Side-chain replacements in a minibinder against RimI

The target is the ribosomal protein S18 acetylase RimI, from the FCB group of bacteria: MEFRIATAADIPGMSRVRFAVQENQLSDPSLVTPENYREMIGEKGAGWVCAVAGEVVGFSIVDLTEANVWALFVDPTYAGRGIGRKLHDEMLAWSLAQGQQHLWLSTDSGTRAEAFYRKAGWQQTGTAPNGEVRFELSLPAWSSRFQAAE

The starting design is a 92-residue minibinder: QNDDDDDDDDDMQLIVAAARLLAAINSKEDEESIKEYKKQFQRYLKRVRKSGGSLSLALSMLESFKRRSKDNPDVYNQFISLIKALEELLDQ

This is the structural model for those sequences.
């Protein structure tokens, strides 16, 4: 497995992984375009990929302009291998180094994603009328978890 | 090897230590706090050196930090110093 910073060449692979994770077609056709990815991994933020045999199997993207986890997706066939946690932690460390103090995200309730964020220490700060849960995280507080056992 | 499940943590501990140091410099925390974060970074750097761990992700992240800090000389110079320390470890 190879973990690295995302580049524009990764956009087709990231898009494929997002589609594979969106197992239910409950939403309108995706409005996420290649240009949206370029903006996020360029001027607005940064992204990270996990590749296996040259194929993207997971990715994360942060939008620093909105302090938002824009994406965190892992191919379902690669679930349970710690890929999501590593992509998450790389994104958070990078954001902290940029001076960011907090990040937020929204995700569907009752899902594996919700359980992932609660286990990672995110705090619920609200719910939307559509049933999504809003989470927030303090980056300094999160980073102190790496200093405890020593 | 139960402790080997924490080898990814060594890489992340180094990256997070660098991130905490740079965040402290960027927010102009006091000199004692910055000195302590430098000690933490150096401790984890030595641990990675002893374990023979890969530093390629950490270097690429630090280069990204450096590129985004060019208009803040204090932060930029810290990134240069951290990158140099990592590169010296890779040359060994």
């Amino acid at each position: 497995m190879e973990f690295r910073i995302a580049t524009a060449a990764d956009i087709p692979g990231m898009s494929r992984v997002r589609f594979a994770v969106q197992e239910n077609q409950l939403s309108d056709p995706s409005l996420v375009t290649p240009e949206n990815y370029r903006e996020m991994i360029g001027e607005k933020g940064a992204g990270w990929v996990c590749a296996v045999a040259g194929e993207v199997v997971g990715f994360s993207i942060v939008d620093l302009t909105e302090a938002n986890v824009w994406a965190l997706f892992v191919d379902p066939t690669y679930a349970g291998r710690g890929i999501g946690r590593k992509l998450h932690d790389e994104m958070l460390a990078w954001s902290l180094a940029q001076g960011q103090q907090h990040l937020w995200l929204s995700t569907d309730s009752g899902t594996r994603a919700e359980a992932f964020y609660r286990k990672a220490g995110w705090q619920q700060t609200g719910t939307a009328p559509n049933g999504e849960v809003r989470f927030e995280l303090s980056l300094p507080a999160w980073s102190s978890r790496f200093q405890a056992a020593e | 090897q139960n402790d080997d499940d924490d080898d990814d943590d060594d890489d992340m501990q180094l990256i997070v230590a660098a991130a905490r140091l740079l965040a402290a410099i960027n927010s102009k925390e006091d000199e004692e706090s910055i000195k302590e974060y430098k000690k933490q970074f150096q401790r984890y750097l030595k641990r990675v050196r002893k374990s023979g761990g890969s530093l390629s992700l950490a270097l690429s992240m630090l280069e990204s930090f450096k590129r985004r800090s060019k208009d803040n000389p204090d932060v930029y110079n810290q990134f240069i110093s951290l990158i140099k320390a990592l590169e010296e470890l890779l040359d060994q």

The site is mostly helical. It includes target residues from Lys86 to Gln98, a second stretch from Trp142 to Glu150, and the strand residues Phe3 and Ile5. Binder helix 1 lies across both stretches, helix 2 reaches Gln147 and Glu150, and helix 3 covers the area around Glu90 and Trp94. All complexes here are computer models, and every outcome is predicted from them rather than measured. Each round modifies the best design so far, the incumbent, and is compared with it.

Round 1 makes the replacement S56D, and predicted affinity is higher. Neither serine nor aspartate at this helix 3 position keeps a steady contact with the target. Binder Arg20 gains a hydrogen bond to target Gln147, but the contacts do not show how the replacement would cause that. Asp56 is carried forward.

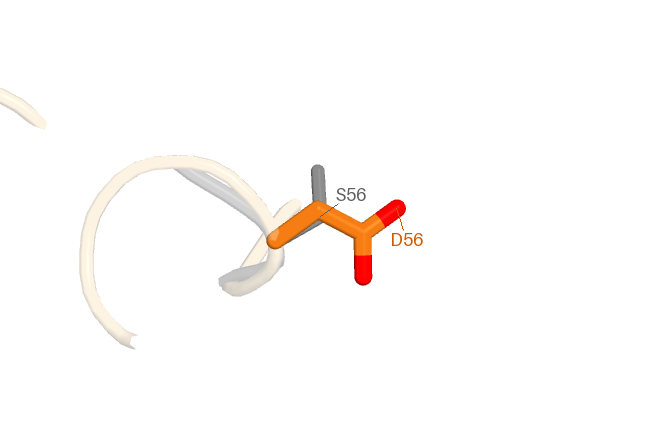
S56D, with the old side chain gray and the new one orange; target residues, blue in these close-ups, are too distant to appear here. Throughout, dashed lines are the polar contacts of just the one model drawn; some don't hold up in repeat predictions, and the text doesn't count them.

Round 2 tries S60G, which gives much lower predicted affinity. Binder Ser60, in helix 3, only grazes target Ile5, and glycine does the same. Elsewhere, the hydrogen bonds from binder Ser64 to target Trp94 and from binder Arg20 to target Gln147 disappear. Glycine's flexibility may loosen the helix and disturb its neighbours. Ser60 stays.

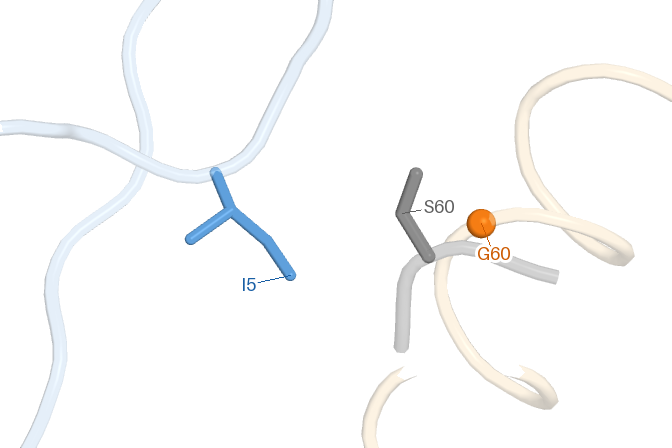
S60G beside target Ile5.

With Y44I+S60T in round 3, predicted affinity is about the same. In helix 2, binder Tyr44 brushes target Gln147 and Glu150, whereas isoleucine rests against Ala148. In helix 3, Thr60 and Met61 settle against target Ile5, and Leu57 against Phe3. The added packing brings no net benefit, so the incumbent stands.

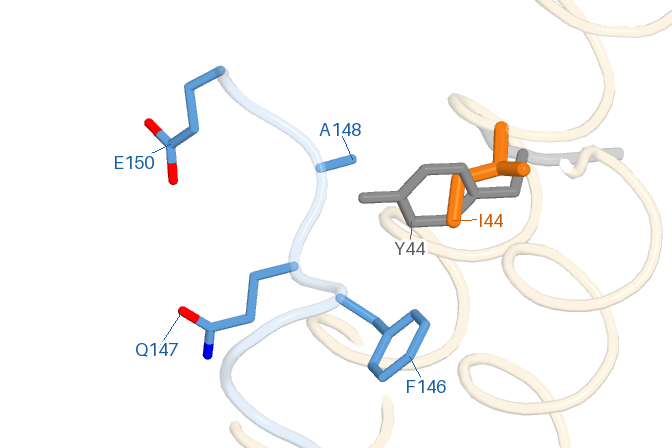
Y44I with target Phe146, Gln147, Ala148 and Glu150.

Round 4 introduces M12N, and predicted affinity is far lower. Binder Met12, in helix 1, lies against target Asp89, Glu90 and Phe146. The asparagine variant cannot be placed reliably on the target, so its contacts are unknown. A short polar amide probably cannot substitute for a flexible nonpolar chain that bridges both stretches of the site. Met12 is retained.

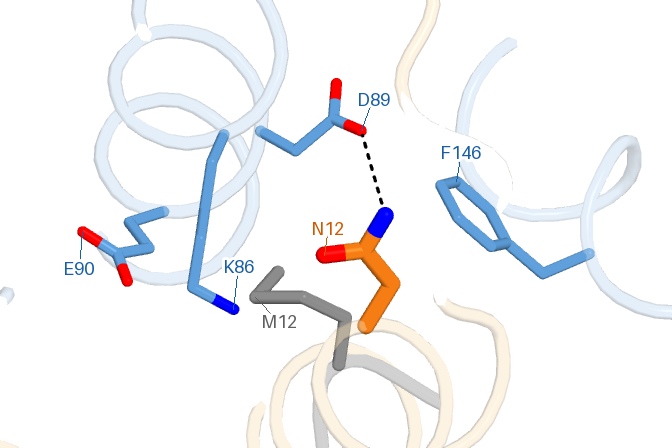
M12N with target Lys86, Asp89, Glu90 and Phe146.

In round 5, A23V leaves predicted affinity essentially unchanged. Both side chains sit against target Leu96 from helix 1. Binder Tyr44 and Leu57 gain packing, while Ala19 parts from target Ala93 and Arg20 loses its hydrogen bond to Gln147. There seems to be room for valine but no advantage in it, and Ala23 remains.

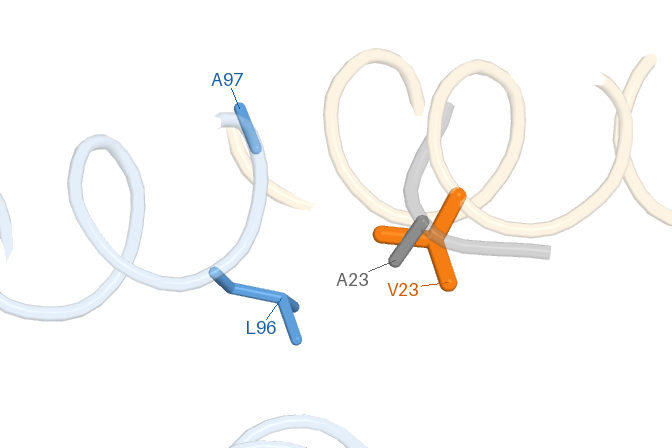
A23V beside target Leu96 and Ala97.

Round 6 tests R20V, and predicted affinity is lower. From helix 1, binder Arg20 hydrogen-bonds to target Ser143, Ser144 and Gln147. Valine only skims Leu96 and Ser143, and binder Met61 also loses its packing against target Trp94. A short hydrocarbon side chain cannot supply those hydrogen bonds, which plausibly contributes to the drop. The incumbent keeps Arg20.

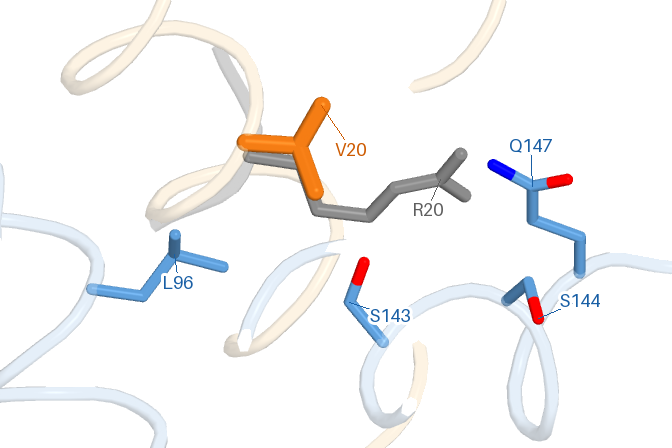
R20V with target Leu96, Ser143, Ser144 and Gln147.

Round 7 combines E36R+R68S, and predicted affinity comes out higher. Position 36, in helix 2, has no lasting target contact before or after. In helix 3, Arg68 hydrogen-bonds to the backbone of target Gly42 and Gly45 and leans on Trp94 and Gln98, whereas serine simply hydrogen-bonds to Gln98. A short side chain may cost less to hold in place, or the charge reversal at 36 may help indirectly, but the effects cannot be separated. Both replacements enter the incumbent.

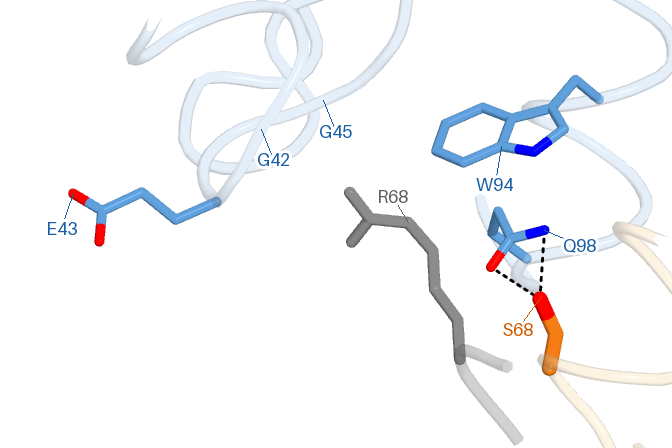
R68S with target Gly42, Glu43, Gly45, Trp94 and Gln98.

For D11K+S68R in round 8, predicted affinity is much lower. In the incumbent, Asp11 of helix 1 forms a salt bridge with target Lys86, and Ser68 bonds to target Gln98. The variant yields no trustworthy binding geometry. Repulsion between the new lysine and Lys86 is a reasonable suspect, since earlier designs accommodate Arg68, but D11K is not tested alone. Neither replacement is kept.

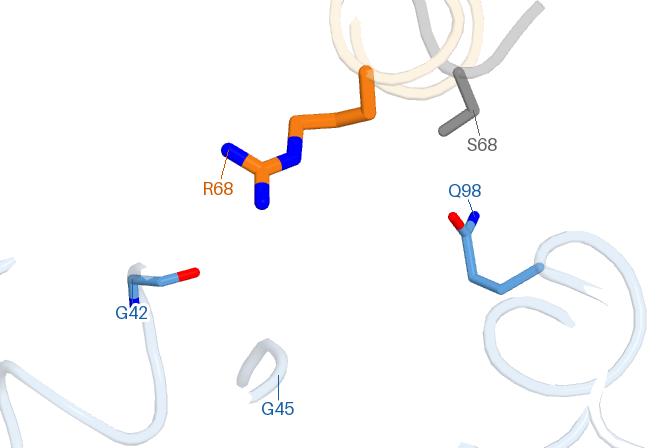
S68R, with the variant overlaid on the earlier design's pose, near target Gly42, Gly45 and Gln98.

Round 9 makes S60F, with far lower predicted affinity as the result. Binder Ser60 has only a glancing contact with target Ile5, and with phenylalanine the placement of the binder becomes uncertain. The ring may be too bulky for the way helix 3 sits, though there are no new contacts to confirm this. The incumbent is unchanged.

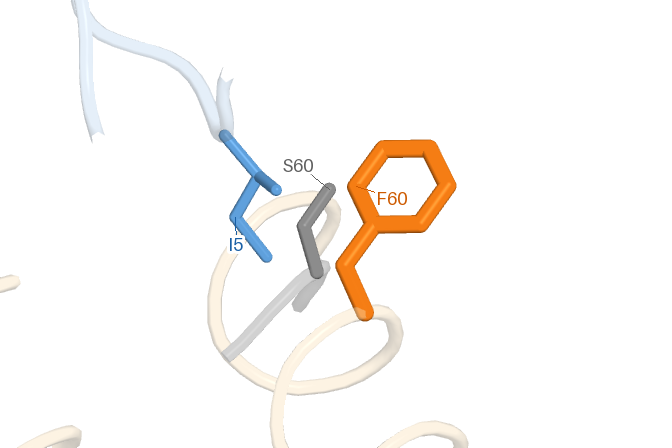
S60F beside target Ile5.

Round 10 tries S60F+F65A, and predicted affinity is again far lower than the incumbent's. This time binder Phe60 does find a place, against target Ile5 and Trp94. Further along helix 3, Phe65 covers target Ala93, Trp94 and Ala97, whereas alanine hardly reaches Ala97 and Gln98. Helix 1 also loses contacts with target Lys86 and Gln147. The new ring apparently cannot stand in for the old one, but S60F is damaging by itself, so the cost of F65A is unresolved. Both are discarded.

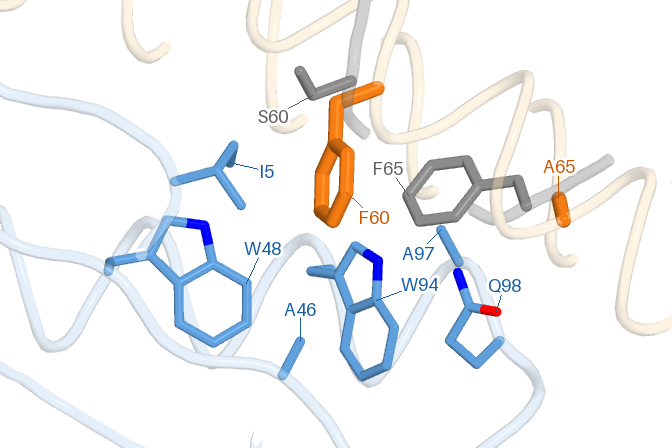
S60F+F65A, with the old binder overlaid on the new pose, among target Ile5, Ala46, Trp48, Trp94, Ala97 and Gln98.

Y44F, in round 11, holds predicted affinity about level. Without its hydroxyl, the helix 2 ring shifts from target Gln147 to Ala148. Gln147 also loses a hydrogen bond with the backbone of binder Gln13 and its packing with Val16. Together with round 3, this suggests that position 44 does not depend on the hydroxyl. Tyr44 stays.

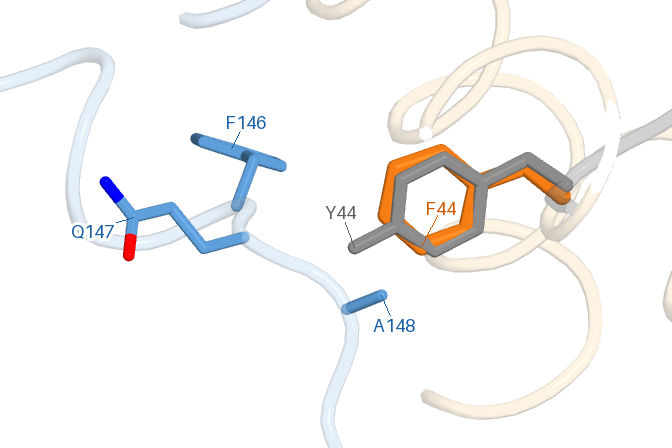
Y44F with target Phe146, Gln147 and Ala148.

Round 12 brings R20H, and predicted affinity is much lower. Like binder Arg20, histidine contacts target Ser143 and Gln147, and it hydrogen-bonds to both, so the local contacts do not explain the loss. Further away, binder Asp8 loses its salt bridge to target Lys86, and Gln13 loses contacts with Phe146 and Gln147. Helix 1 may have to shift for the shorter side chain to engage. The replacement is dropped.

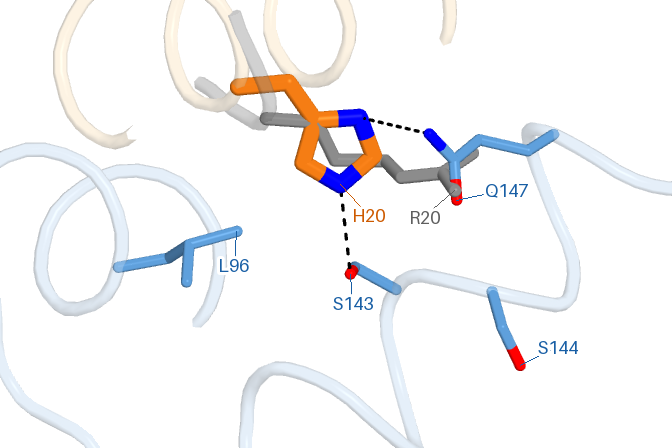
R20H with target Leu96, Ser143, Ser144 and Gln147.

In round 13, Y37K+G53E yields higher predicted affinity. Neither position 37 in helix 2 nor position 53 in a loop contacts the target consistently, with old or new residues. The salt bridge to target Lys86 passes from binder Asp8 to Asp9, which hardly accounts for the gain. An effect on the binder's own fold or charge distribution is possible. The pair is carried forward, with neither credited alone.

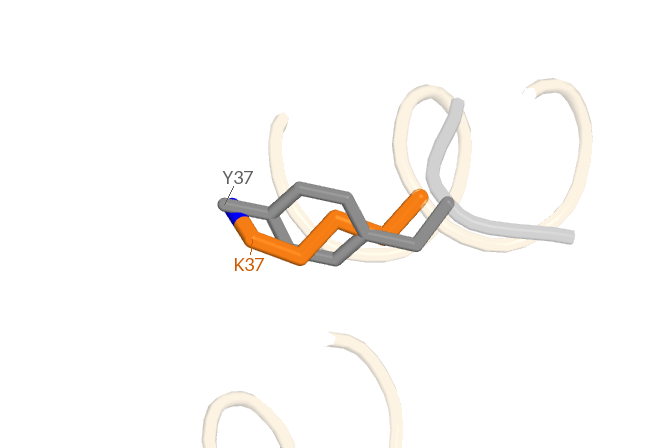
Y37K, with no target residue near enough to be drawn.

Round 14 applies R20H to the new incumbent, and predicted affinity is once more much lower. Binder Arg20 hydrogen-bonds to target Ser143, Ser144 and Gln147, while histidine keeps only the Ser143 bond and rests against Leu96. Binder Ala19 and Ala23 lose their packing with target Ala93 and Leu96, and Arg47 loses its salt bridge to Glu150. The details differ from round 12, but again suggest that arginine's reach helps the rest of the interface sit in place. Arg20 is retained.

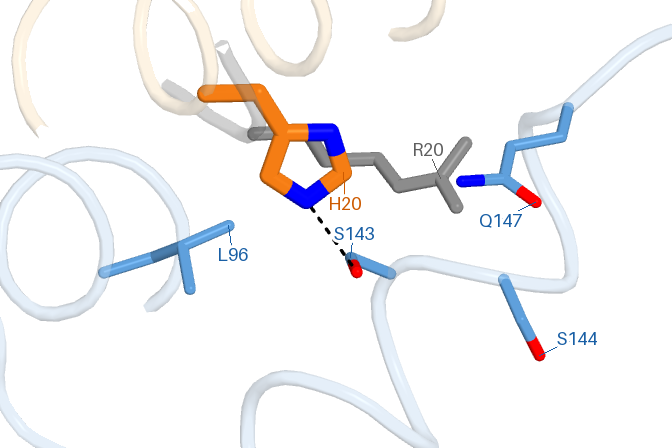
R20H among target Leu96, Ser143, Ser144 and Gln147.

Round 15 tests D4S+S64T, for which predicted affinity is lower. Binder position 4, in a loop, has no regular target partner either way. In helix 3, Ser64 lightly touches target Ile5 and Trp94, while threonine hydrogen-bonds to Trp94. Binder Arg43 also gains a salt bridge to target Glu150. These gains leave the result unexplained, though threonine's modest helix propensity or the lost negative charge could matter. Neither replacement is adopted.

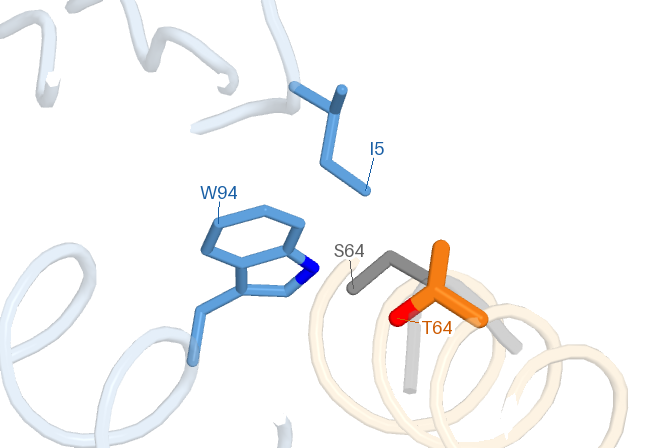
S64T beside target Ile5 and Trp94.

The best design overall comes from round 13 and carries E36R+Y37K+G53E+S56D+R68S. Its predicted affinity is far higher than that of the start, and its interface is modelled with confidence. Its sequence is: QNDDDDDDDDDMQLIVAAARLLAAINSKEDEESIKRKKKQFQRYLKRVRKSGESLDLALSMLESFKRSSKDNPDVYNQFISLIKALEELLDQ

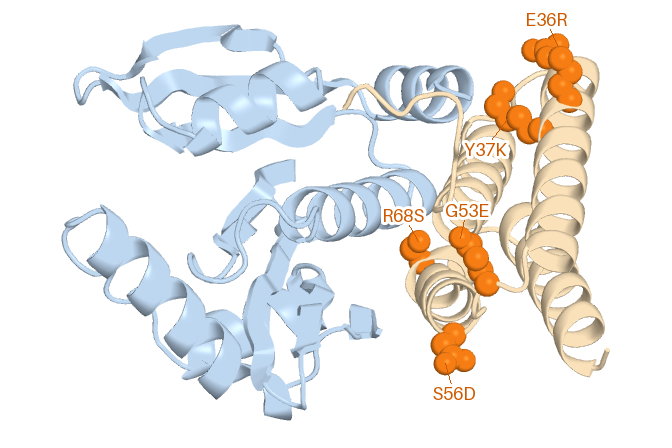
The whole final complex, with the target pale blue, the binder pale orange and the side chains that differ from the start as orange spheres.

Against RimI, the predictions favor a long nonpolar side chain at binder position 12, where methionine spans target Asp89, Glu90 and Phe146. They also favor a long hydrogen-bond donor at 20, where arginine reaches Ser143, Ser144 and Gln147. The modelled interface further rests on binder Val16, Ala19 and Ala23 in helix 1 and on Leu57, Met61 and Phe65 in helix 3, a nonpolar face mostly untested by single replacements. Acidic residues at 9 and 11 complement target Lys86, and binder Arg47 complements Glu150.

The predicted gains come with charged residues outside the interface, at binder positions 36, 37, 53 and 56, and a small polar residue at 68 facing target Gln98, although only Asp56 is shown to help alone. Position 60 appears to suit serine or threonine, while 23 and 44 tolerate modest nonpolar changes. The predictions argue against asparagine at 12, valine or histidine at 20, and glycine or phenylalanine at 60. On the weaker evidence of paired replacements, they also discourage a positive charge facing target Lys86 and threonine at binder position 64.